# Substitutions in a minibinder against xanthine phosphoribosyltransferase

The target is xanthine phosphoribosyltransferase, a purine salvage enzyme, from Oceanospirillales.

Target sequence: MAEAADHQGSYHQEMHISWEEFHRDARALAEMLKDREWKGMLAITRGGLGPATVLSRELDITHVDTICITSYDHQDQGELQLLKSISLEDGGEGWLVVDDLVDTGKTIQLVKEILPQAHVAALYAKPKGEDMADTYLTRVDQKCWVFFPWEE

The 63-residue binder starts as: MSLKEDIELLKKALASDLTKEEFQAVVFKAYNNYDPDEIDASTVADDDLFKKLMKKAIRKARQ

Co-folded model of the target and the binder:
Amino acid sequence: MAEAADHQGSYHQEMHISWEEFHRDARALAEMLKDREWKGMLAITRGGLGPATVLSRELDITHVDTICITSYDHQDQGELQLLKSISLEDGGEGWLVVDDLVDTGKTIQLVKEILPQAHVAALYAKPKGEDMADTYLTRVDQKCWVFFPWEE
Amino acid sequence: MSLKEDIELLKKALASDLTKEEFQAVVFKAYNNYDPDEIDASTVADDDLFKKLMKKAIRKARQ
């Protein structure tokens, strides 16, 4: 099934991330973010929860909260829905917002409308969304299916 | 086949008593139909749902 490539090359790549690889990558991302002190951290749920666990410890951030965004309910027009937001001063300046993977960047676009001064970080970014992430560890192909260890 | 049609195909397959081979064939079809380059602002929610269903389907197909 994973080798279902055709002449277009679509969907032939899968990336299955182990807990050990995830931990290493999250620590590597944390090293990139240690250049300053953070007021707090927000995980974009649900994907950001895993990275936030590691990053909050590595960066010594104790104020950790969430932003809840879903594509599921009440979206007749295919739009993302903000289920839970947060109000921060100065547009979120000094706050770190974390996700696991930036795909199209639409989730981050919504976050930046609410928190234009927040710093958005992710473990992985795909080409369509990479410009929306302020920091990311590794670029992955747009057609790659990424499976995080908590999704197995 | 449209993204909405592939979503319904995956939902039906996940809820059905298909053989492993039948289920894998459905997953393979949806996998090959998906084109991320055709996703726009009006289909972002469907895209997110499709990807969640497809990941579930891929995992089940490998069991």

The target site includes a strand carrying W145 and F147, loops bearing H12, S71 and G78, and charged residues such as D103, K143 and E151. Below, substituted residues always belong to the binder, and the partners they touch belong to the target.

All structures and outcomes here come from computation, and none from experiment. Each step is compared with the parent sequence, the best design up to that point.

## Step 1

Y31 in helix 2 lies against H12 and W145 and hydrogen-bonds to the H12 backbone. Loop residue S42 has no lasting partner, and D48 in helix 3 hydrogen-bonds to S71. What do Y31K, S42A and D48S do?

Prediction: A large loss, with no reliable placement of the binder. Removing the ring or shortening the aspartate could be responsible.

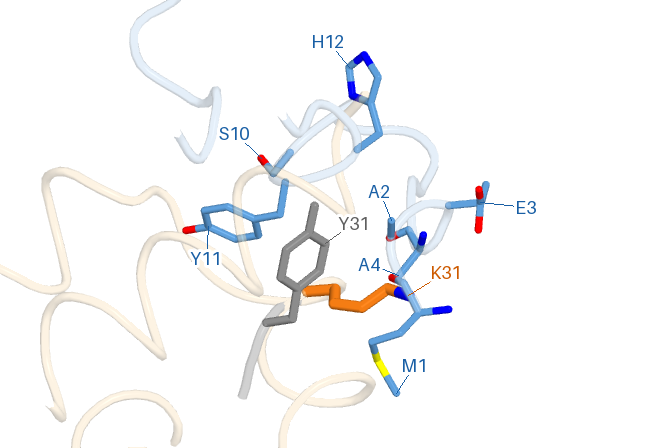
Y31K overlaid on the parent pose near target Y11 and H12, with the old side chain gray, the new one orange and target residues blue. In every panel, a dashed line is a polar contact in that particular model; a bond that most other predictions lack is treated as absent in the text.

## Step 2

In helix 3, D47 grazes T104, L49 grazes S71, and K51 rests on W145 while salt-bridging to D103. How do D47E, L49Y and K51Q fare?

Prediction: Essentially no change, so the parent sequence stays. In a shifted pose, Q51 keeps W145 but lacks the bridge, Y49 meets D73, and E47 pairs with K128 while nearing the like-charged D103. These effects may cancel.

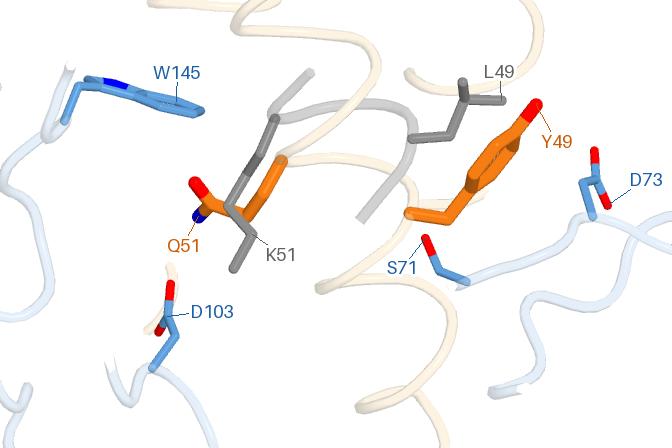
K51Q and L49Y with target S71, D73, D103 and W145.

## Step 3

Q24 and V27 in helix 2, like S42 in the loop, make no consistent contact. Do Q24R, V27A and S42A matter?

Prediction: They bring a large loss and an uncertain pose. The contacts do not explain this.

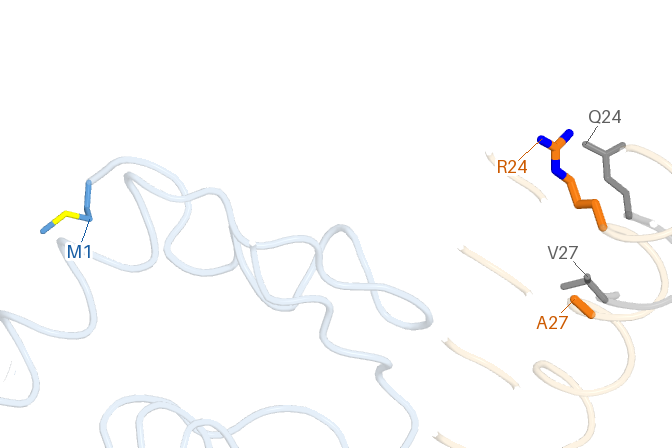
Q24R and V27A with target M1.

## Step 4

In helix 3, D48 bonds to S71 and M54 leans on W145. What follows from D48T and M54Q?

Prediction: The loss is large, and no dependable pose emerges. Threonine may miss S71, or polar glutamine may suit the tryptophan less well than methionine does.

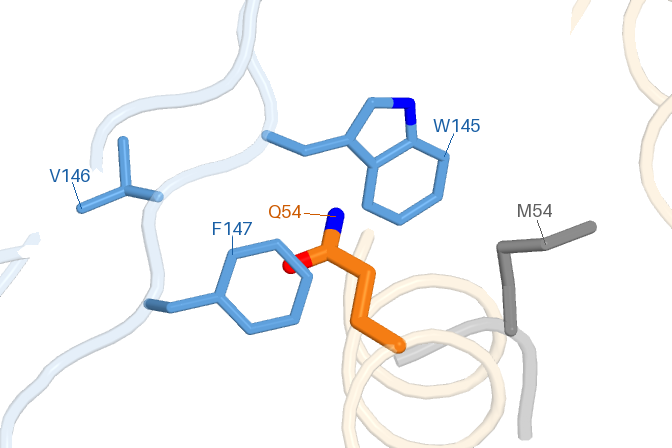
M54Q overlaid on the parent pose beside target W145, V146 and F147.

## Step 5

Binder Y31 touches H12 and W145, D47 brushes T104, and M54 touches W145. What about Y31D, D47M and M54W?

Prediction: A large loss, leaving the binder's position unresolved. Adding both charge and bulk around W145 plausibly spoils the fit.

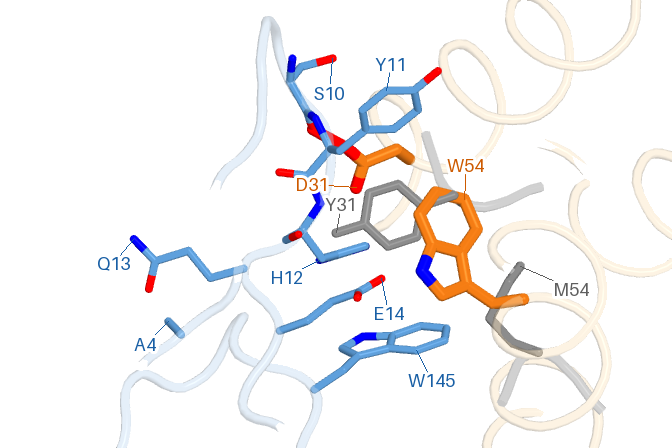
Y31D and M54W with target H12, E14 and W145.

## Step 6

Binder Y31 bonds to the H12 backbone, and V44 in helix 3 sits against K106. How does the design respond to Y31F and V44W?

Prediction: It suffers a large loss and cannot be placed reliably. Phenylalanine lacks the hydrogen-bonding hydroxyl and tryptophan may crowd position 44, but the effects are not separated.

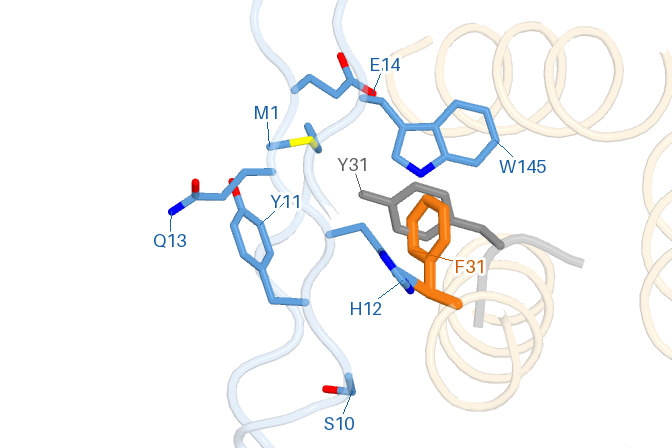
Y31F with target H12, E14 and W145.

## Step 7

R59, late in helix 3, hydrogen-bonds to the E151 backbone and touches E152. What does R59I do?

Prediction: A gain, and R59I enters the parent sequence. I59 settles against F147, and binder L49 picks up target D73. Covering an aromatic ring with a nonpolar side chain seems worth more than arginine's polar contact.

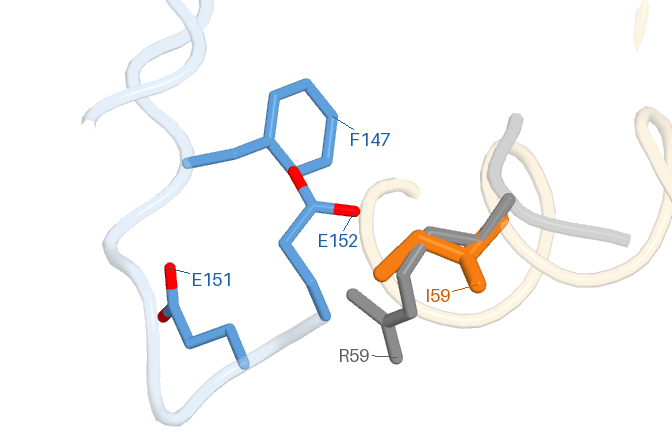
R59I with target F147, E151 and E152.

## Step 8

F28 in helix 2 has no regular partner, loop residue D37 salt-bridges to K143, and F50 in helix 3 contacts W145. What comes of F28P, D37E and F50M?

Prediction: A large loss results, without a trustworthy pose. Proline may break helix 2, though the other substitutions could contribute.

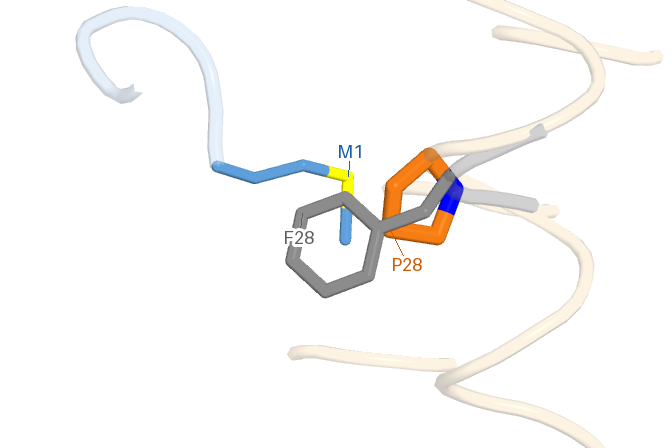
F28P overlaid on the parent pose, with target M1.

## Step 9

In the binder's loop, P36 touches K143 and bonds through its backbone to K128, while T43 skims G78. What is the effect of P36W and T43H?

Prediction: A loss. The binder shifts, W36 meeting H12 and W145, and H43 meeting T104 and K106. Binder Y31 rearranges its bonds and binder K11 loses its bridge to target D73, so the new contacts may come at the expense of better ones.

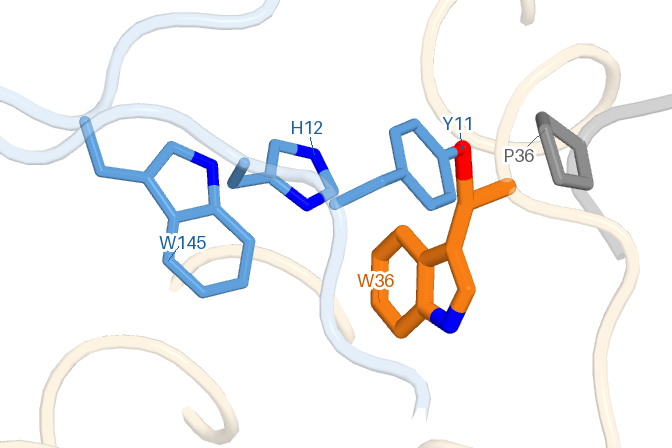
P36W near target Y11, H12 and W145, with the old binder overlaid on the new pose.

## Step 10

Binder F50 contacts W145. K55, also in helix 3, lies across W145 and F147, bonds to the V146 backbone and salt-bridges to E151. How do F50Y and K55H compare?

Prediction: They give a large loss. The pose moves, and Y50 retains W145, but H55 keeps only F147. Histidine probably lacks the reach and charge for lysine's polar contacts.

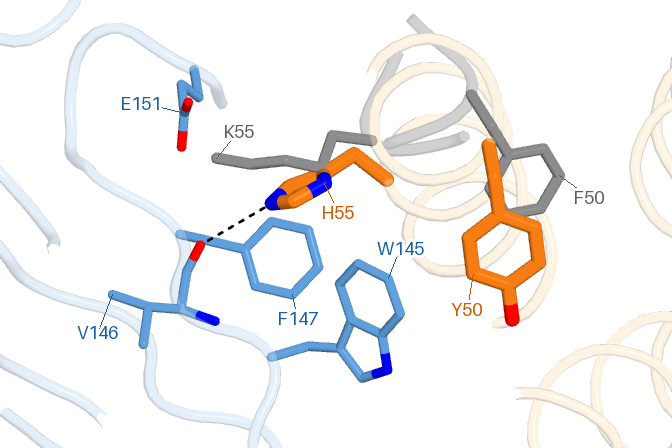
K55H and F50Y with target W145, V146, F147 and E151.

## Step 11

In helix 2, E22 has no stable contact, while Y31 touches H12 and W145 and bonds to H12 and E14. K52 in helix 3 grazes T70. What happens with E22Q, Y31H and K52R?

Prediction: A large gain, and all three join the parent sequence. In a shifted pose, H31 nestles against H12, K143 and W145, hydrogen-bonding to W145 and, through its backbone, to K143. R52 bonds to S71, and Q22 stays free.

Binder F28, V44 and I58 gain target S10, L80 and W145 respectively, while binder Y34 loses contacts with H12 and W145. The smaller polar ring may allow better seating, though no substitution is tested alone.

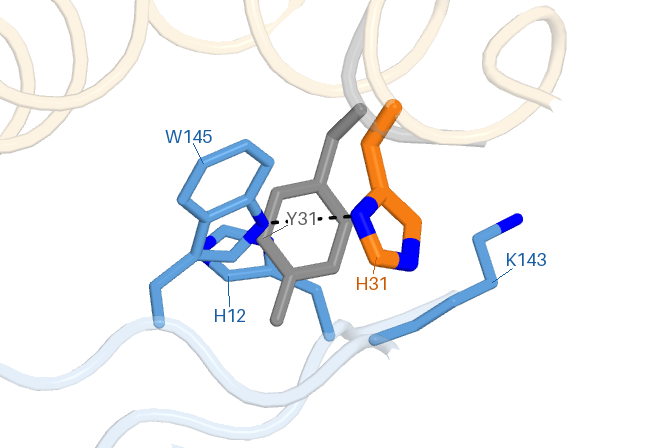
Y31H near target H12, K143 and W145, with the old binder overlaid on the new pose.

## Step 12

E21 in helix 2 lacks a steady partner, loop residue A41 brushes G78, and M54 rests on W145. Where do E21S, A41F and M54R lead?

Prediction: To a large loss and an ill-defined pose. A charge replacing methionine's nonpolar contact is one possible cause, and bulk in the loop is another.

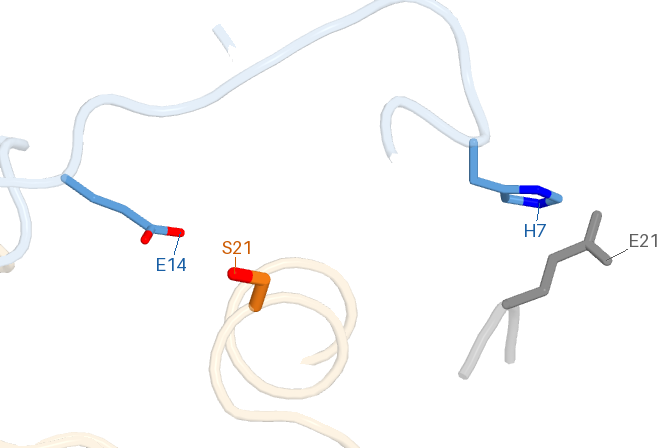
E21S overlaid on the parent pose, with target H7 and E14.

## Step 13

Binder F28 now touches S10, F50 touches W145, and R62 in helix 3 skims E14 and H16. What do F28H, F50M and R62K bring?

Prediction: A large loss. K62 salt-bridges to E14, but H28 and M50 both disengage. The bridge apparently cannot make up for the lost aromatic packing.

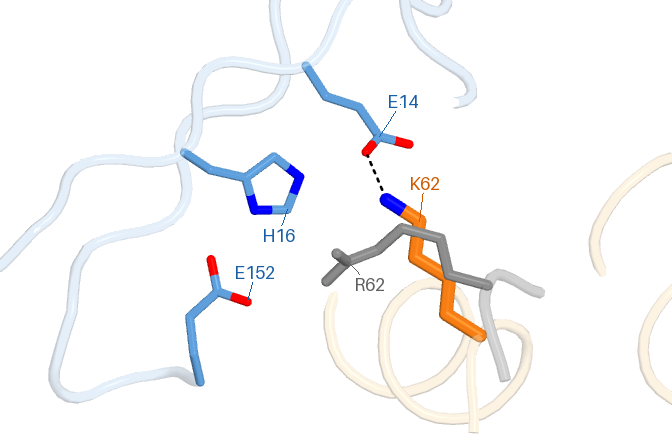
R62K with target E14, H16 and E152.

## Step 14

Binder A41 just reaches G78, and V44 lies against L80 and K106. How do A41E and V44A turn out?

Prediction: A gain, so both are carried forward. E41 hydrogen-bonds to Q109, A44 keeps valine's partners, and binder F28 and I39 add target Y11 and T104 respectively. The new bond, a closer fit around alanine, or both may help.

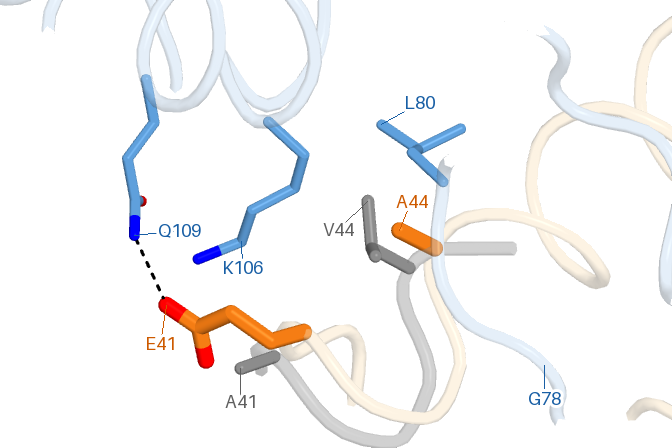
V44A and A41E with target G78, L80, K106 and Q109.

## Step 15

In helix 3, D46 grazes G78 and M54 contacts W145. What results from D46E and M54I?

Prediction: The pair produces a large loss. Both keep their partners, but binder H31 loses K143 and binder K55 loses W145. Branched isoleucine may disturb its neighbors around the tryptophan.

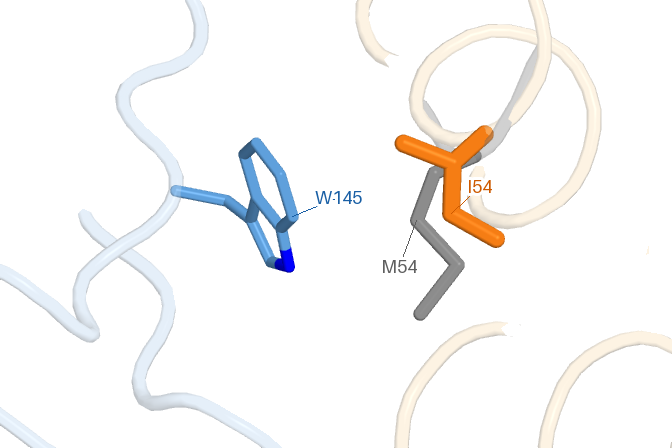
M54I with target W145.

## Step 16

Binder D46 has only that glancing contact with G78. What does D46E do alone?

Prediction: A loss, although E46 sits more fully against G78, so the contacts offer no explanation. The larger loss in step 15 suggests that M54I adds its own cost.

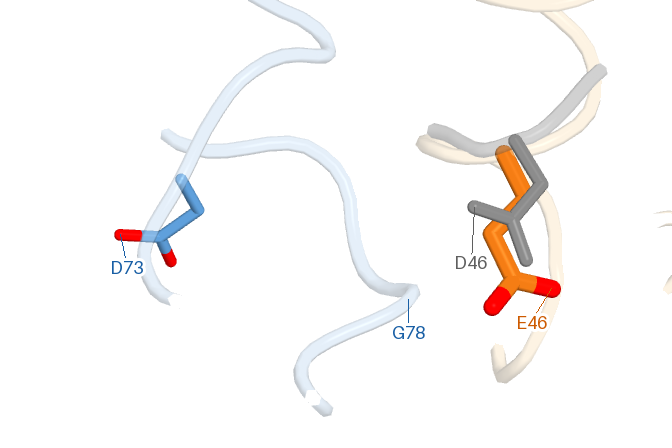
D46E with target D73 and G78.

## Step 17

Binder H31 engages H12, K143 and W145, and D48 touches and bonds to S71. What is expected of H31R and D48P?

Prediction: A large loss. The binder moves, with R31 turning to H12 and a salt bridge with E14. P48 touches S71, G78 and L80 without the hydrogen bond. Leaving K143 and W145 may be costly, and proline may strain helix 3.

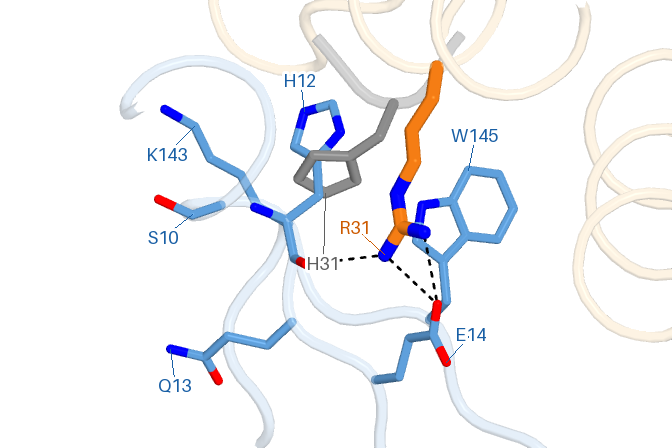
H31R with target H12, E14, K143 and W145.

## Step 18

Binder D46 skims G78, while K55 spans W145, V146, F147 and E151. How do D46E and K55N fare together?

Prediction: The loss is large, and the pose becomes uncertain. It exceeds the loss from D46E alone, suggesting that short, neutral asparagine cannot stand in for lysine.

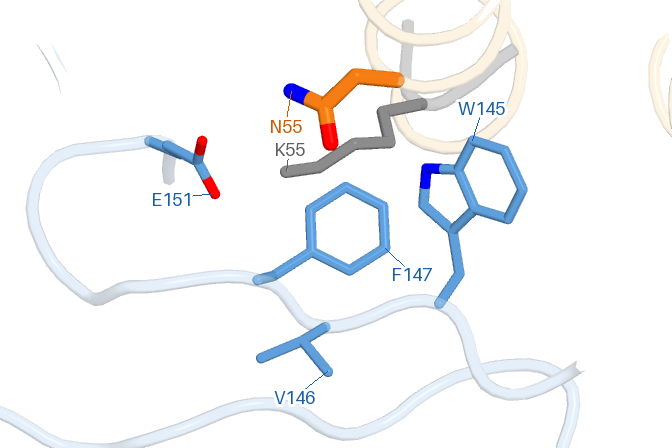
K55N with target W145, V146, F147 and E151.

## Step 19

E41 in the binder's loop hydrogen-bonds to Q109. What does E41Y change?

Prediction: It brings a loss. Y41 lies against Q109 and bonds to E113 instead. Glutamate's bond to Q109, or its charge near target K106, may suit this spot better.

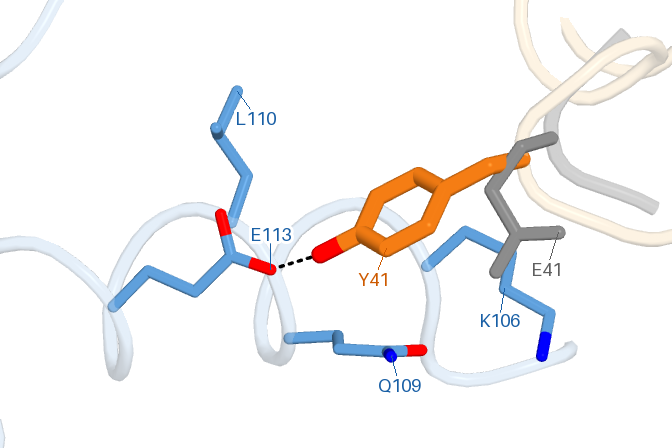
E41Y with target K106, Q109, L110 and E113.

## What this target wants from a binder

The best design comes from step 14 and carries E22Q, Y31H, A41E, V44A, K52R and R59I, a large predicted gain over the start.

Final sequence: MSLKEDIELLKKALASDLTKEQFQAVVFKAHNNYDPDEIDESTAADDDLFKRLMKKAIIKARQ

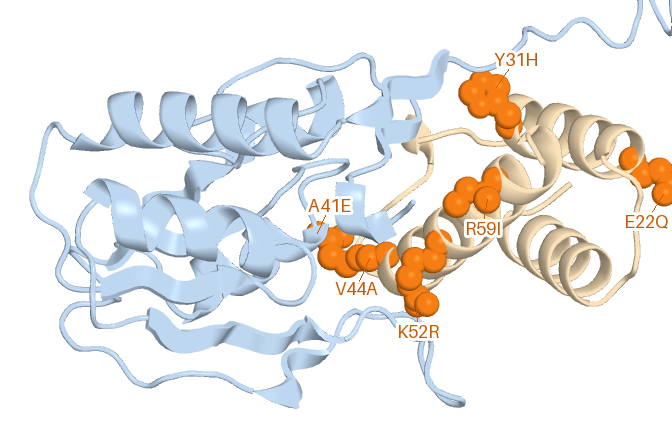
The final complex, with the target pale blue, the binder pale orange and side chains that differ from the start as orange spheres.

The predictions favor nonpolar cover for target W145 and F147, supplied by binder F50, M54, I58 and I59. Of the retained substitutions, only R59I is shown to help by itself. Binder K55 adds a long, positive side chain that crosses both rings to reach target E151. Binder K51 bridges to target D103, though it is replaced without net cost in one combination.

Around this core, the predictions favor a binder with a compact, hydrogen-bonding histidine at 31, phenylalanine at 28, glutamate at 41, a small residue at 44, and aspartates at 46 and 48. Most of these preferences are inferred from grouped substitutions.

They argue against replacing binder M54 or F50, shortening K55, placing a charged residue at 31, or introducing proline into the helices. An added salt bridge or aromatic contact does not ensure a predicted gain when existing contacts are lost.